# Mutating a minibinder against a Microbacterium antitoxin domain

The target is the antitoxin Xre/MbcA/ParS-like toxin-binding domain-containing protein from Microbacterium.

Target sequence: MSDDRVADADAVEIPADVAELLHQLYLPRGSRGWLLGHNAHLEGRRPIDCIKMGDVASVIEALNVEIQGGMA

Starting minibinder (82 residues): SKLSKEEIKEEIDKTLDEYIESGGKDEEAAERLYELMKRLLEIDPEEGKEAVEEAIQIMSFMPNINKSLSEEIIEKFRRLIN

Backbone model:
Amino acid sequence: MSDDRVADADAVEIPADVAELLHQLYLPRGSRGWLLGHNAHLEGRRPIDCIKMGDVASVIEALNVEIQGGMA
Amino acid sequence: SKLSKEEIKEEIDKTLDEYIESGGKDEEAAERLYELMKRLLEIDPEEGKEAVEEAIQIMSFMPNINKSLSEEIIEKFRRLIN
């Protein structure tokens, strides 16, 4: 048996509010990359880990920063 | 040469997934992406440019522990579409 069945980022449900903001900013691969990357606005935490821990508010704040600061 | 444009794009997709799953730490995946991007650029320059730009965006989300190495990889990709 391989370890291909190990649950990780695929087991985490993405809140609709987060998904909507990601869809405005990035293509599907970019959204996945953002969720799995280490984010400076989250003190180096991964957005997906913050969601798993229930800190959705910090993730939304980080996305709002991306919208306001990175869209220019 | 023997791979079609669609097969190259599929390989790029798979390799990007491997890179993302590694958290940006899979340097072999990054090297394979570079070579695949070169091949796509020769076949279809506009699609190749778009693919390289997306790869750069994703790499910027996934800095590895060695930040200067991440910047070097991104610079290498940027030169492909220079």

None of these binders was made or tested, and all structures and binding effects are computed predictions.

## F61K

The predicted effect of F61K on the starting design, the initial reference, was negative. Binder F61, on helix 3, had rested against Y26, G33 and W34 of the target, whereas the lysine variant could not be placed reliably. A patch made of aromatic rings and glycine backbone probably suits a flat, nonpolar side chain better than a flexible, charged one.

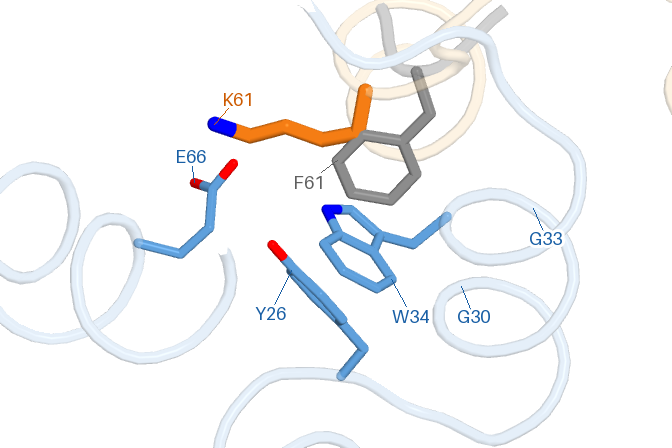
F61K overlaid on the reference pose, with the old side chain in gray, the new one in orange, and target residues Y26, G30, G33, W34 and E66 in blue. Throughout, dashed lines are the polar contacts of just the one model drawn; only those that persist from model to model count as bonds in the text.

## I58E

I58E had a negative predicted effect. Binder I58, also on helix 3, had lain against target R29 and G30, and with glutamate there no dependable binding mode emerged. An acid beside an arginine can look attractive, but this position seems to need nonpolar contact, and a carboxylate is costly to shield from water.

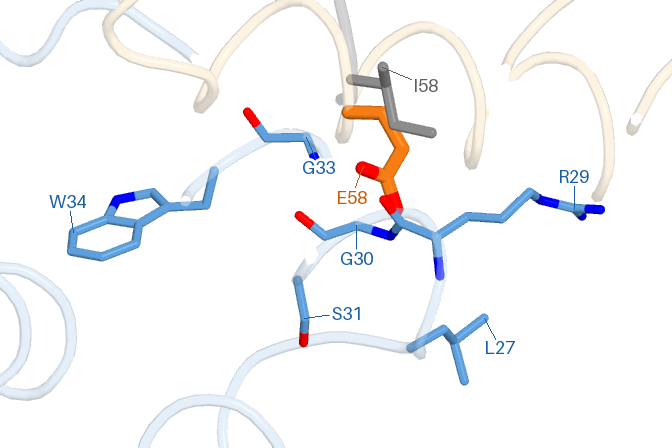
I58E overlaid on the reference pose, beside target L27, R29, G30, S31, G33 and W34.

## E21K

For E21K, the prediction was negative. Binder E21, on helix 1, had formed a salt bridge with target R32, and the variant's position on the target was uncertain. The likely cause is the charge reversal, which would turn an attraction to the arginine into repulsion.

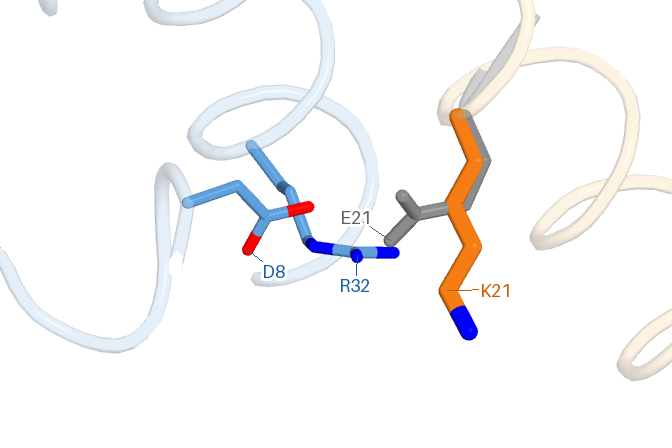
E21K superimposed on the reference pose, with target D8 and R32.

## I20V

The I20V variant came out negative in the prediction. In the reference, I20 of binder helix 1 touched target R32 and L36, but valine gave no well-defined complex. The mutation keeps the nonpolar, branched character and removes just one carbon, which suggests that the full reach of isoleucine matters here.

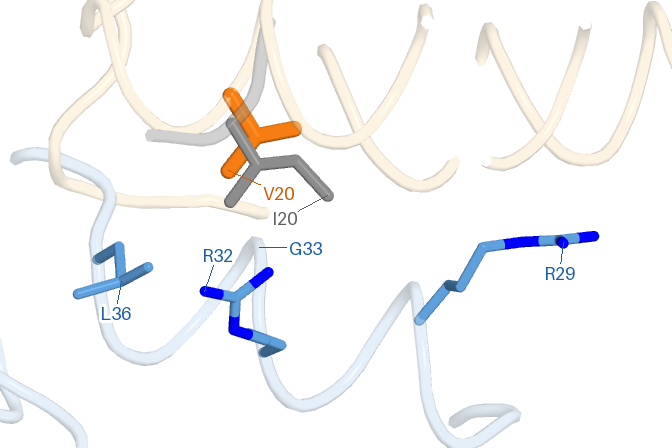
I20V overlaid on the reference pose, facing target R29, R32, G33 and L36.

## Q57R

Q57R was predicted to have a negative effect. Binder Q57, on helix 3, had leaned against target Y26, and the arginine variant lacked a trustworthy docked arrangement. Arginine can stack on tyrosine, but it is longer than glutamine and brings a positive charge near a target segment that already carries R29 and R32. Either property could have counted against it.

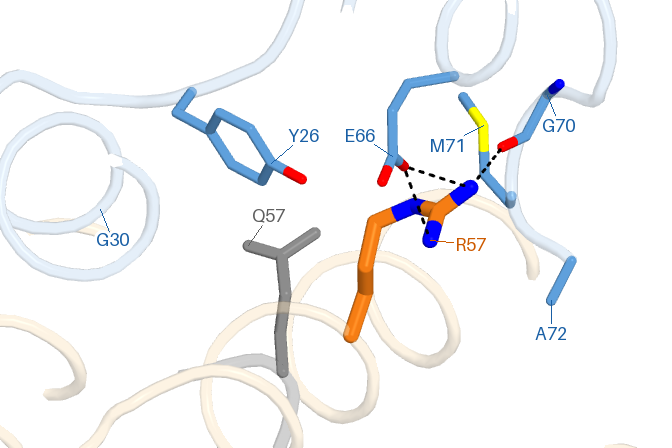
Q57R shown with target Y26, G30, E66, G70, M71 and A72.

## F61G

A negative effect was predicted for F61G. The mutation removed the whole side chain that had covered target Y26, G33 and W34, and the binder no longer settled into a clear position. Glycine would leave that surface bare, and its flexibility may also loosen the end of binder helix 3.

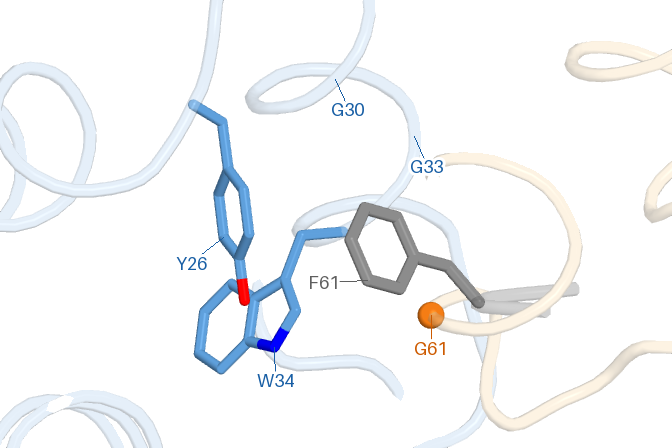
F61G placed on the reference pose, opposite target Y26, G30, G33 and W34.

## D13K

With D13K, the computed effect was negative. D13 on binder helix 1 had both lain alongside target R29 and formed a salt bridge with it. The lysine variant could not be docked with any certainty. As at binder position 21, a positive charge had replaced the acidic partner of a target arginine, so repulsion is a plausible explanation.

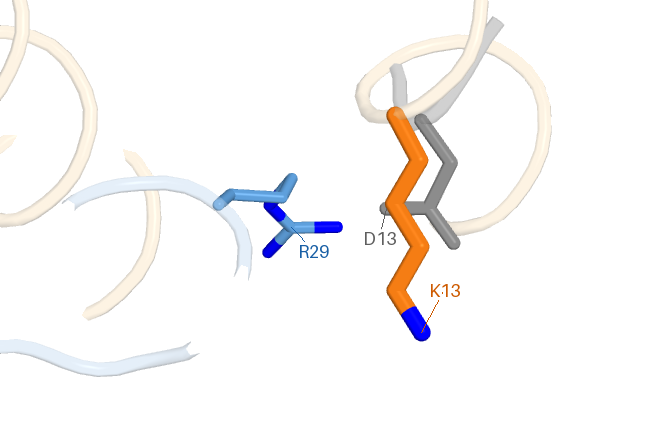
D13K overlaid on the reference pose, next to target R29.

## F61Q

F61Q gave a negative predicted effect. The binder's ring contacts with target Y26, G33 and W34 gave way to an ill-defined complex. Glutamine is neutral, so the charge of lysine could not be the whole problem at this position. The loss of a broad nonpolar face is a likelier common cause.

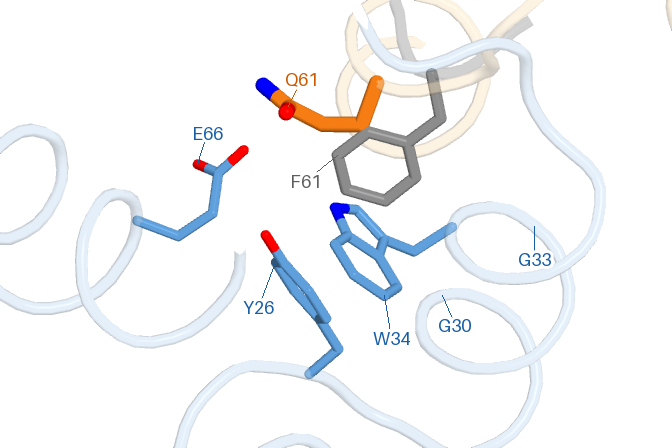
F61Q superimposed on the reference pose, with target Y26, G30, G33, W34 and E66.

## F61Y

The modelled effect of F61Y was negative. Tyrosine retains the ring with which binder F61 met target Y26, G33 and W34, yet it yielded no reliable placement. Aromatic character alone was apparently insufficient. The added hydroxyl may be too bulky or too polar for the site, though no specific clash could be established.

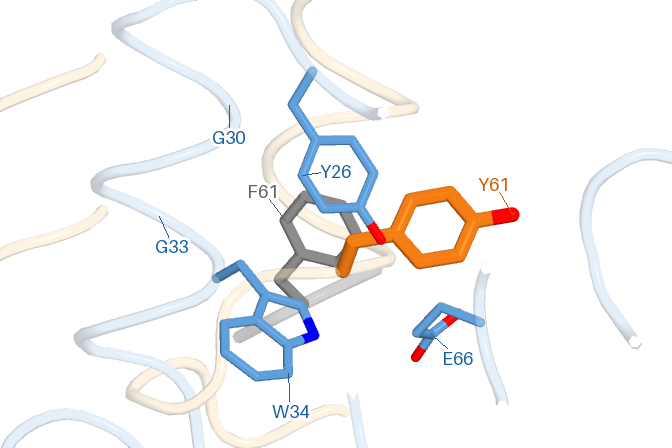
F61Y overlaid on the reference pose, among target Y26, G30, G33, W34 and E66.

## D13Q

Introducing D13Q had a negative predicted effect. Glutamine can form hydrogen bonds but cannot reproduce the salt bridge from binder D13 to target R29, and the variant's binding mode was unresolved. Taken with D13K, this suggests that the position needs the negative charge itself. The starting design remained the reference.

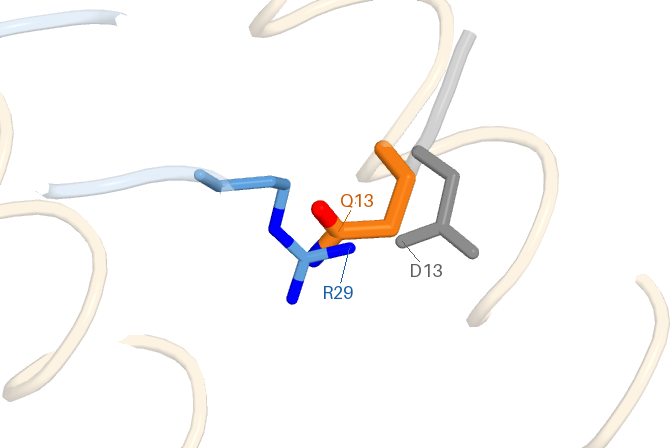
D13Q placed on the reference pose, beside target R29.

## E21D

The predicted effect of E21D was positive. Binder residue 21 formed a salt bridge with target R32 both before and after the mutation, so the contacts do not explain the gain. Aspartate is one methylene shorter and may hold the same charge in place with less side-chain freedom to lose. The result fits the charge preference suggested by E21K, and this variant became the reference.

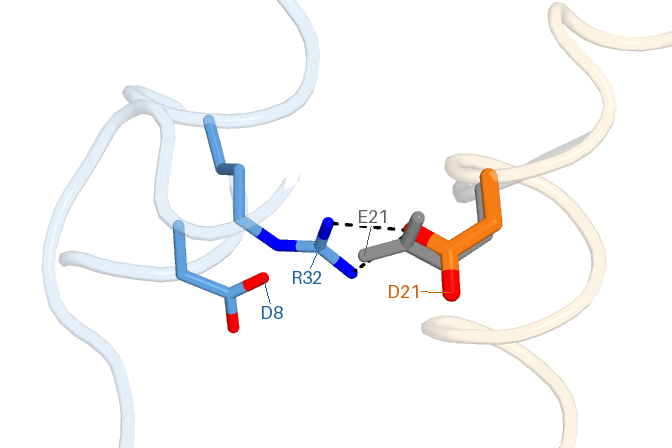
E21D shown with target D8 and R32.

## I58V

Added to the E21D reference, I58V had a positive predicted effect. Isoleucine had touched target R29 and G30, while valine touched only R29. Elsewhere on binder helix 3, E50 came into contact with target L27, and E54 settled against target R29 and hydrogen-bonded to its backbone. A hydrogen bond between the backbones of binder F61 and target H38 was lost.

The smaller side chain may have let helix 3 seat more favorably while keeping the nonpolar character that I58E had removed. The same isoleucine-to-valine change had been unfavorable at binder position 20, so its value depended on the local fit. E21D+I58V became the reference.

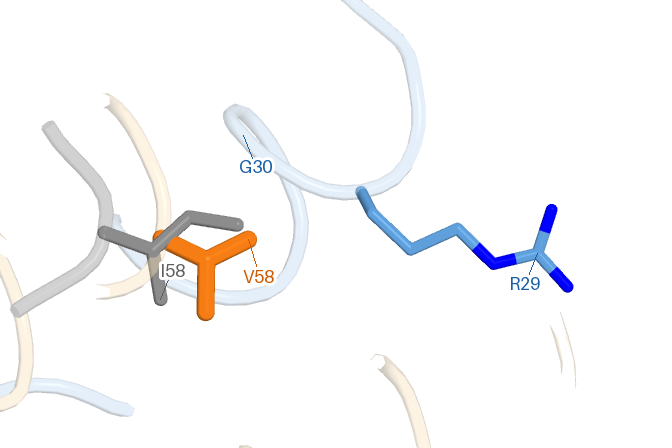
I58V facing target R29 and G30.

## F61Y on the E21D+I58V background

In this background, the predicted effect of F61Y was strongly negative. Binder F61 now lay across target Y26, G30, G33 and W34, and tyrosine again left the complex without a dependable arrangement. Seeing this in both backgrounds strengthens the inference that the site accommodates an extra hydroxyl poorly.

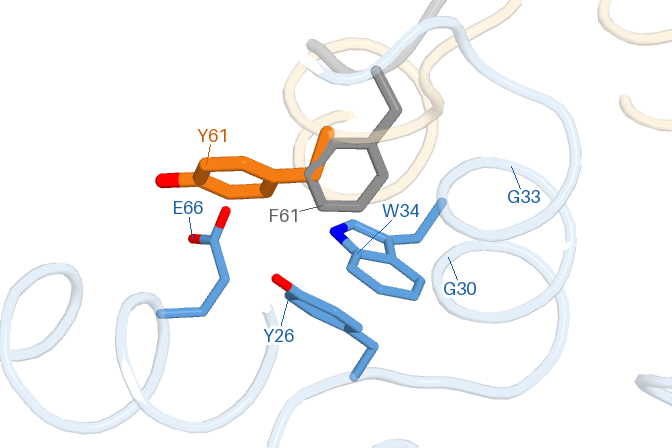
F61Y overlaid on the E21D+I58V pose, with target Y26, G30, G33, W34 and E66.

## M59F

For M59F, the predicted effect was positive. Position 59 lies on binder helix 3, and neither methionine nor phenylalanine made persistent contact with the target. The contact that appeared was on binder helix 1, between D17 and target R29. The larger, more rigid side chain may have adjusted the binder's internal packing and so the presentation of its helices, but the contacts do not establish a mechanism. The mutation was kept, making E21D+I58V+M59F the reference.

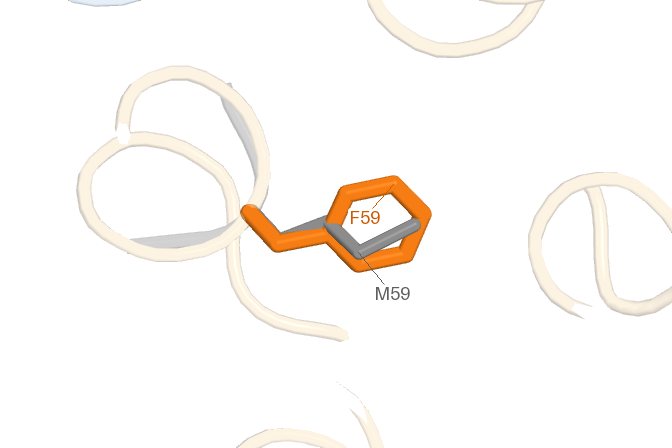
M59F in close-up, with no target residue near enough to be drawn.

## I20A

I20A produced a large negative effect in the prediction. In this reference, binder I20 sat against target R29, R32, G33 and L36, whereas the alanine variant had no well-determined position. Isoleucine probably fills the space over the target glycine while reaching the leucine and the arginine side chains around it. Both valine and alanine fared worse, consistent with a need for that nonpolar volume.

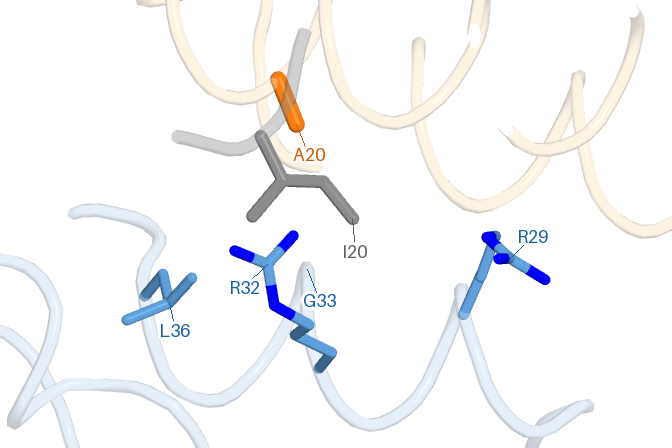
I20A opposite target R29, R32, G33 and L36.

## Q57V

The computed effect of Q57V was strongly negative. Binder Q57 had touched target Y26 and G30 and hydrogen-bonded to the backbone of target L27. Valine kept only the Y26 contact, being shorter and having no side-chain group capable of that bond. Since arginine had also been unfavorable, the position appears to favor the particular length and neutral amide of glutamine.

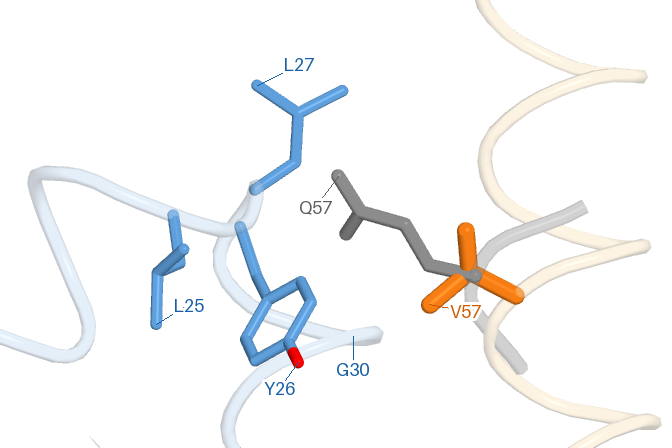
Q57V beside target L25, Y26, L27 and G30.

## D17R

A strongly negative effect was predicted for D17R. On binder helix 1, D17 had rested against target R29, formed salt bridges with both R29 and R32, and made a backbone hydrogen bond to R32. Arginine kept no lasting contact with the target, and a new contact between binder Q57 and target L27 did not compensate. The mutation put a positive charge where an acid had linked the two target arginines, which probably accounts for the size of the loss.

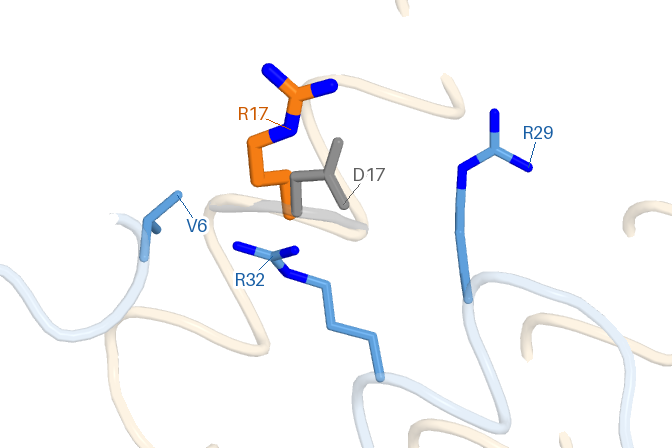
D17R shown with target V6, R29 and R32.

## F61I

With F61I, the prediction was markedly negative. Isoleucine still reached target Y26, G30 and W34, but lost the contact that phenylalanine had made with G33. Binder Q57 gained contact with target L27 and lost it with G30, while binder D17 no longer lay against target R29.

Nonpolar character alone therefore seemed inadequate. A branched side chain probably cannot lie over the target's glycines as a flat ring does. Across all the replacements tried, only phenylalanine combined that shape with a wholly nonpolar side chain.

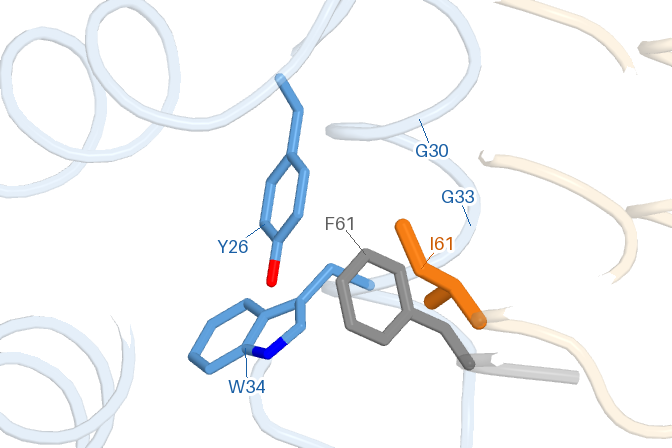
F61I against target Y26, G30, G33 and W34.

## D21P

D21P had a strongly negative predicted effect. The salt bridge from binder D21 to target R32 disappeared, proline made no sustained target contact, and the binder shifted. Around target R29, binder I12 gained a contact and E54 a salt bridge, but D13 and D17 no longer lay against that arginine, and D17 lost its salt bridge to it. Proline removes the acid and also lacks the backbone amide hydrogen that a helix uses, so lost charge and distortion of helix 1 may both have contributed.

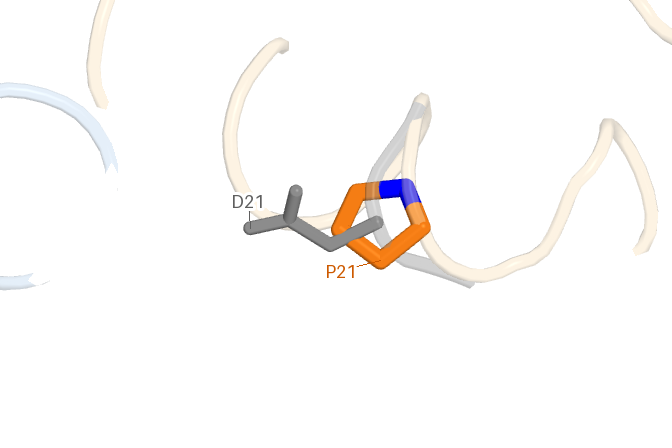
D21P with the reference binder overlaid on the variant's pose, and no target residue close enough to be drawn.

## The resulting design

The best design overall was E21D+I58V+M59F. Its predicted binding was far better than that of the starting design, and its modelled interface was well defined.

Final sequence: SKLSKEEIKEEIDKTLDEYIDSGGKDEEAAERLYELMKRLLEIDPEEGKEAVEEAIQVFSFMPNINKSLSEEIIEKFRRLIN

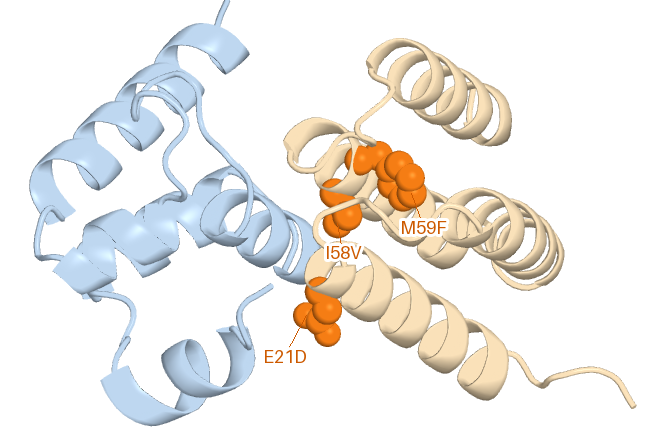
The whole final complex, with the target in pale blue, the binder in pale orange, and the side chains that differ from the start as orange spheres.

## What this target wants from a binder

The predictions favor a binder that covers the largely helical target stretch from Y26 to G37 with acids for its arginines and closely fitted nonpolar groups over its glycines. On binder helix 1, that means aspartates at 13, 17 and 21, with D13 pairing with target R29, D21 with R32, and D17 with both. Binder I20 supplies nonpolar bulk between those arginines and target L36.

On binder helix 3, the predictions favor phenylalanine at 61 over target Y26, G30, G33 and W34, a compact valine at 58 beside target R29, and glutamine at 57 bonding to the backbone of target L27. Phenylalanine is also preferred to methionine at 59, apparently for indirect reasons. Binder L16, E50, E54 and M62 complete the modelled interface, but they were not mutated, so their preferences remain unknown.

The changes to avoid, according to these predictions, are positive charge at binder positions 13, 17, 21 or 57, loss of the acid at 13, proline at 21, a smaller side chain at 20, valine at 57 and an acid at 58. At 61, every replacement tried was disfavored, even one as close to phenylalanine as tyrosine.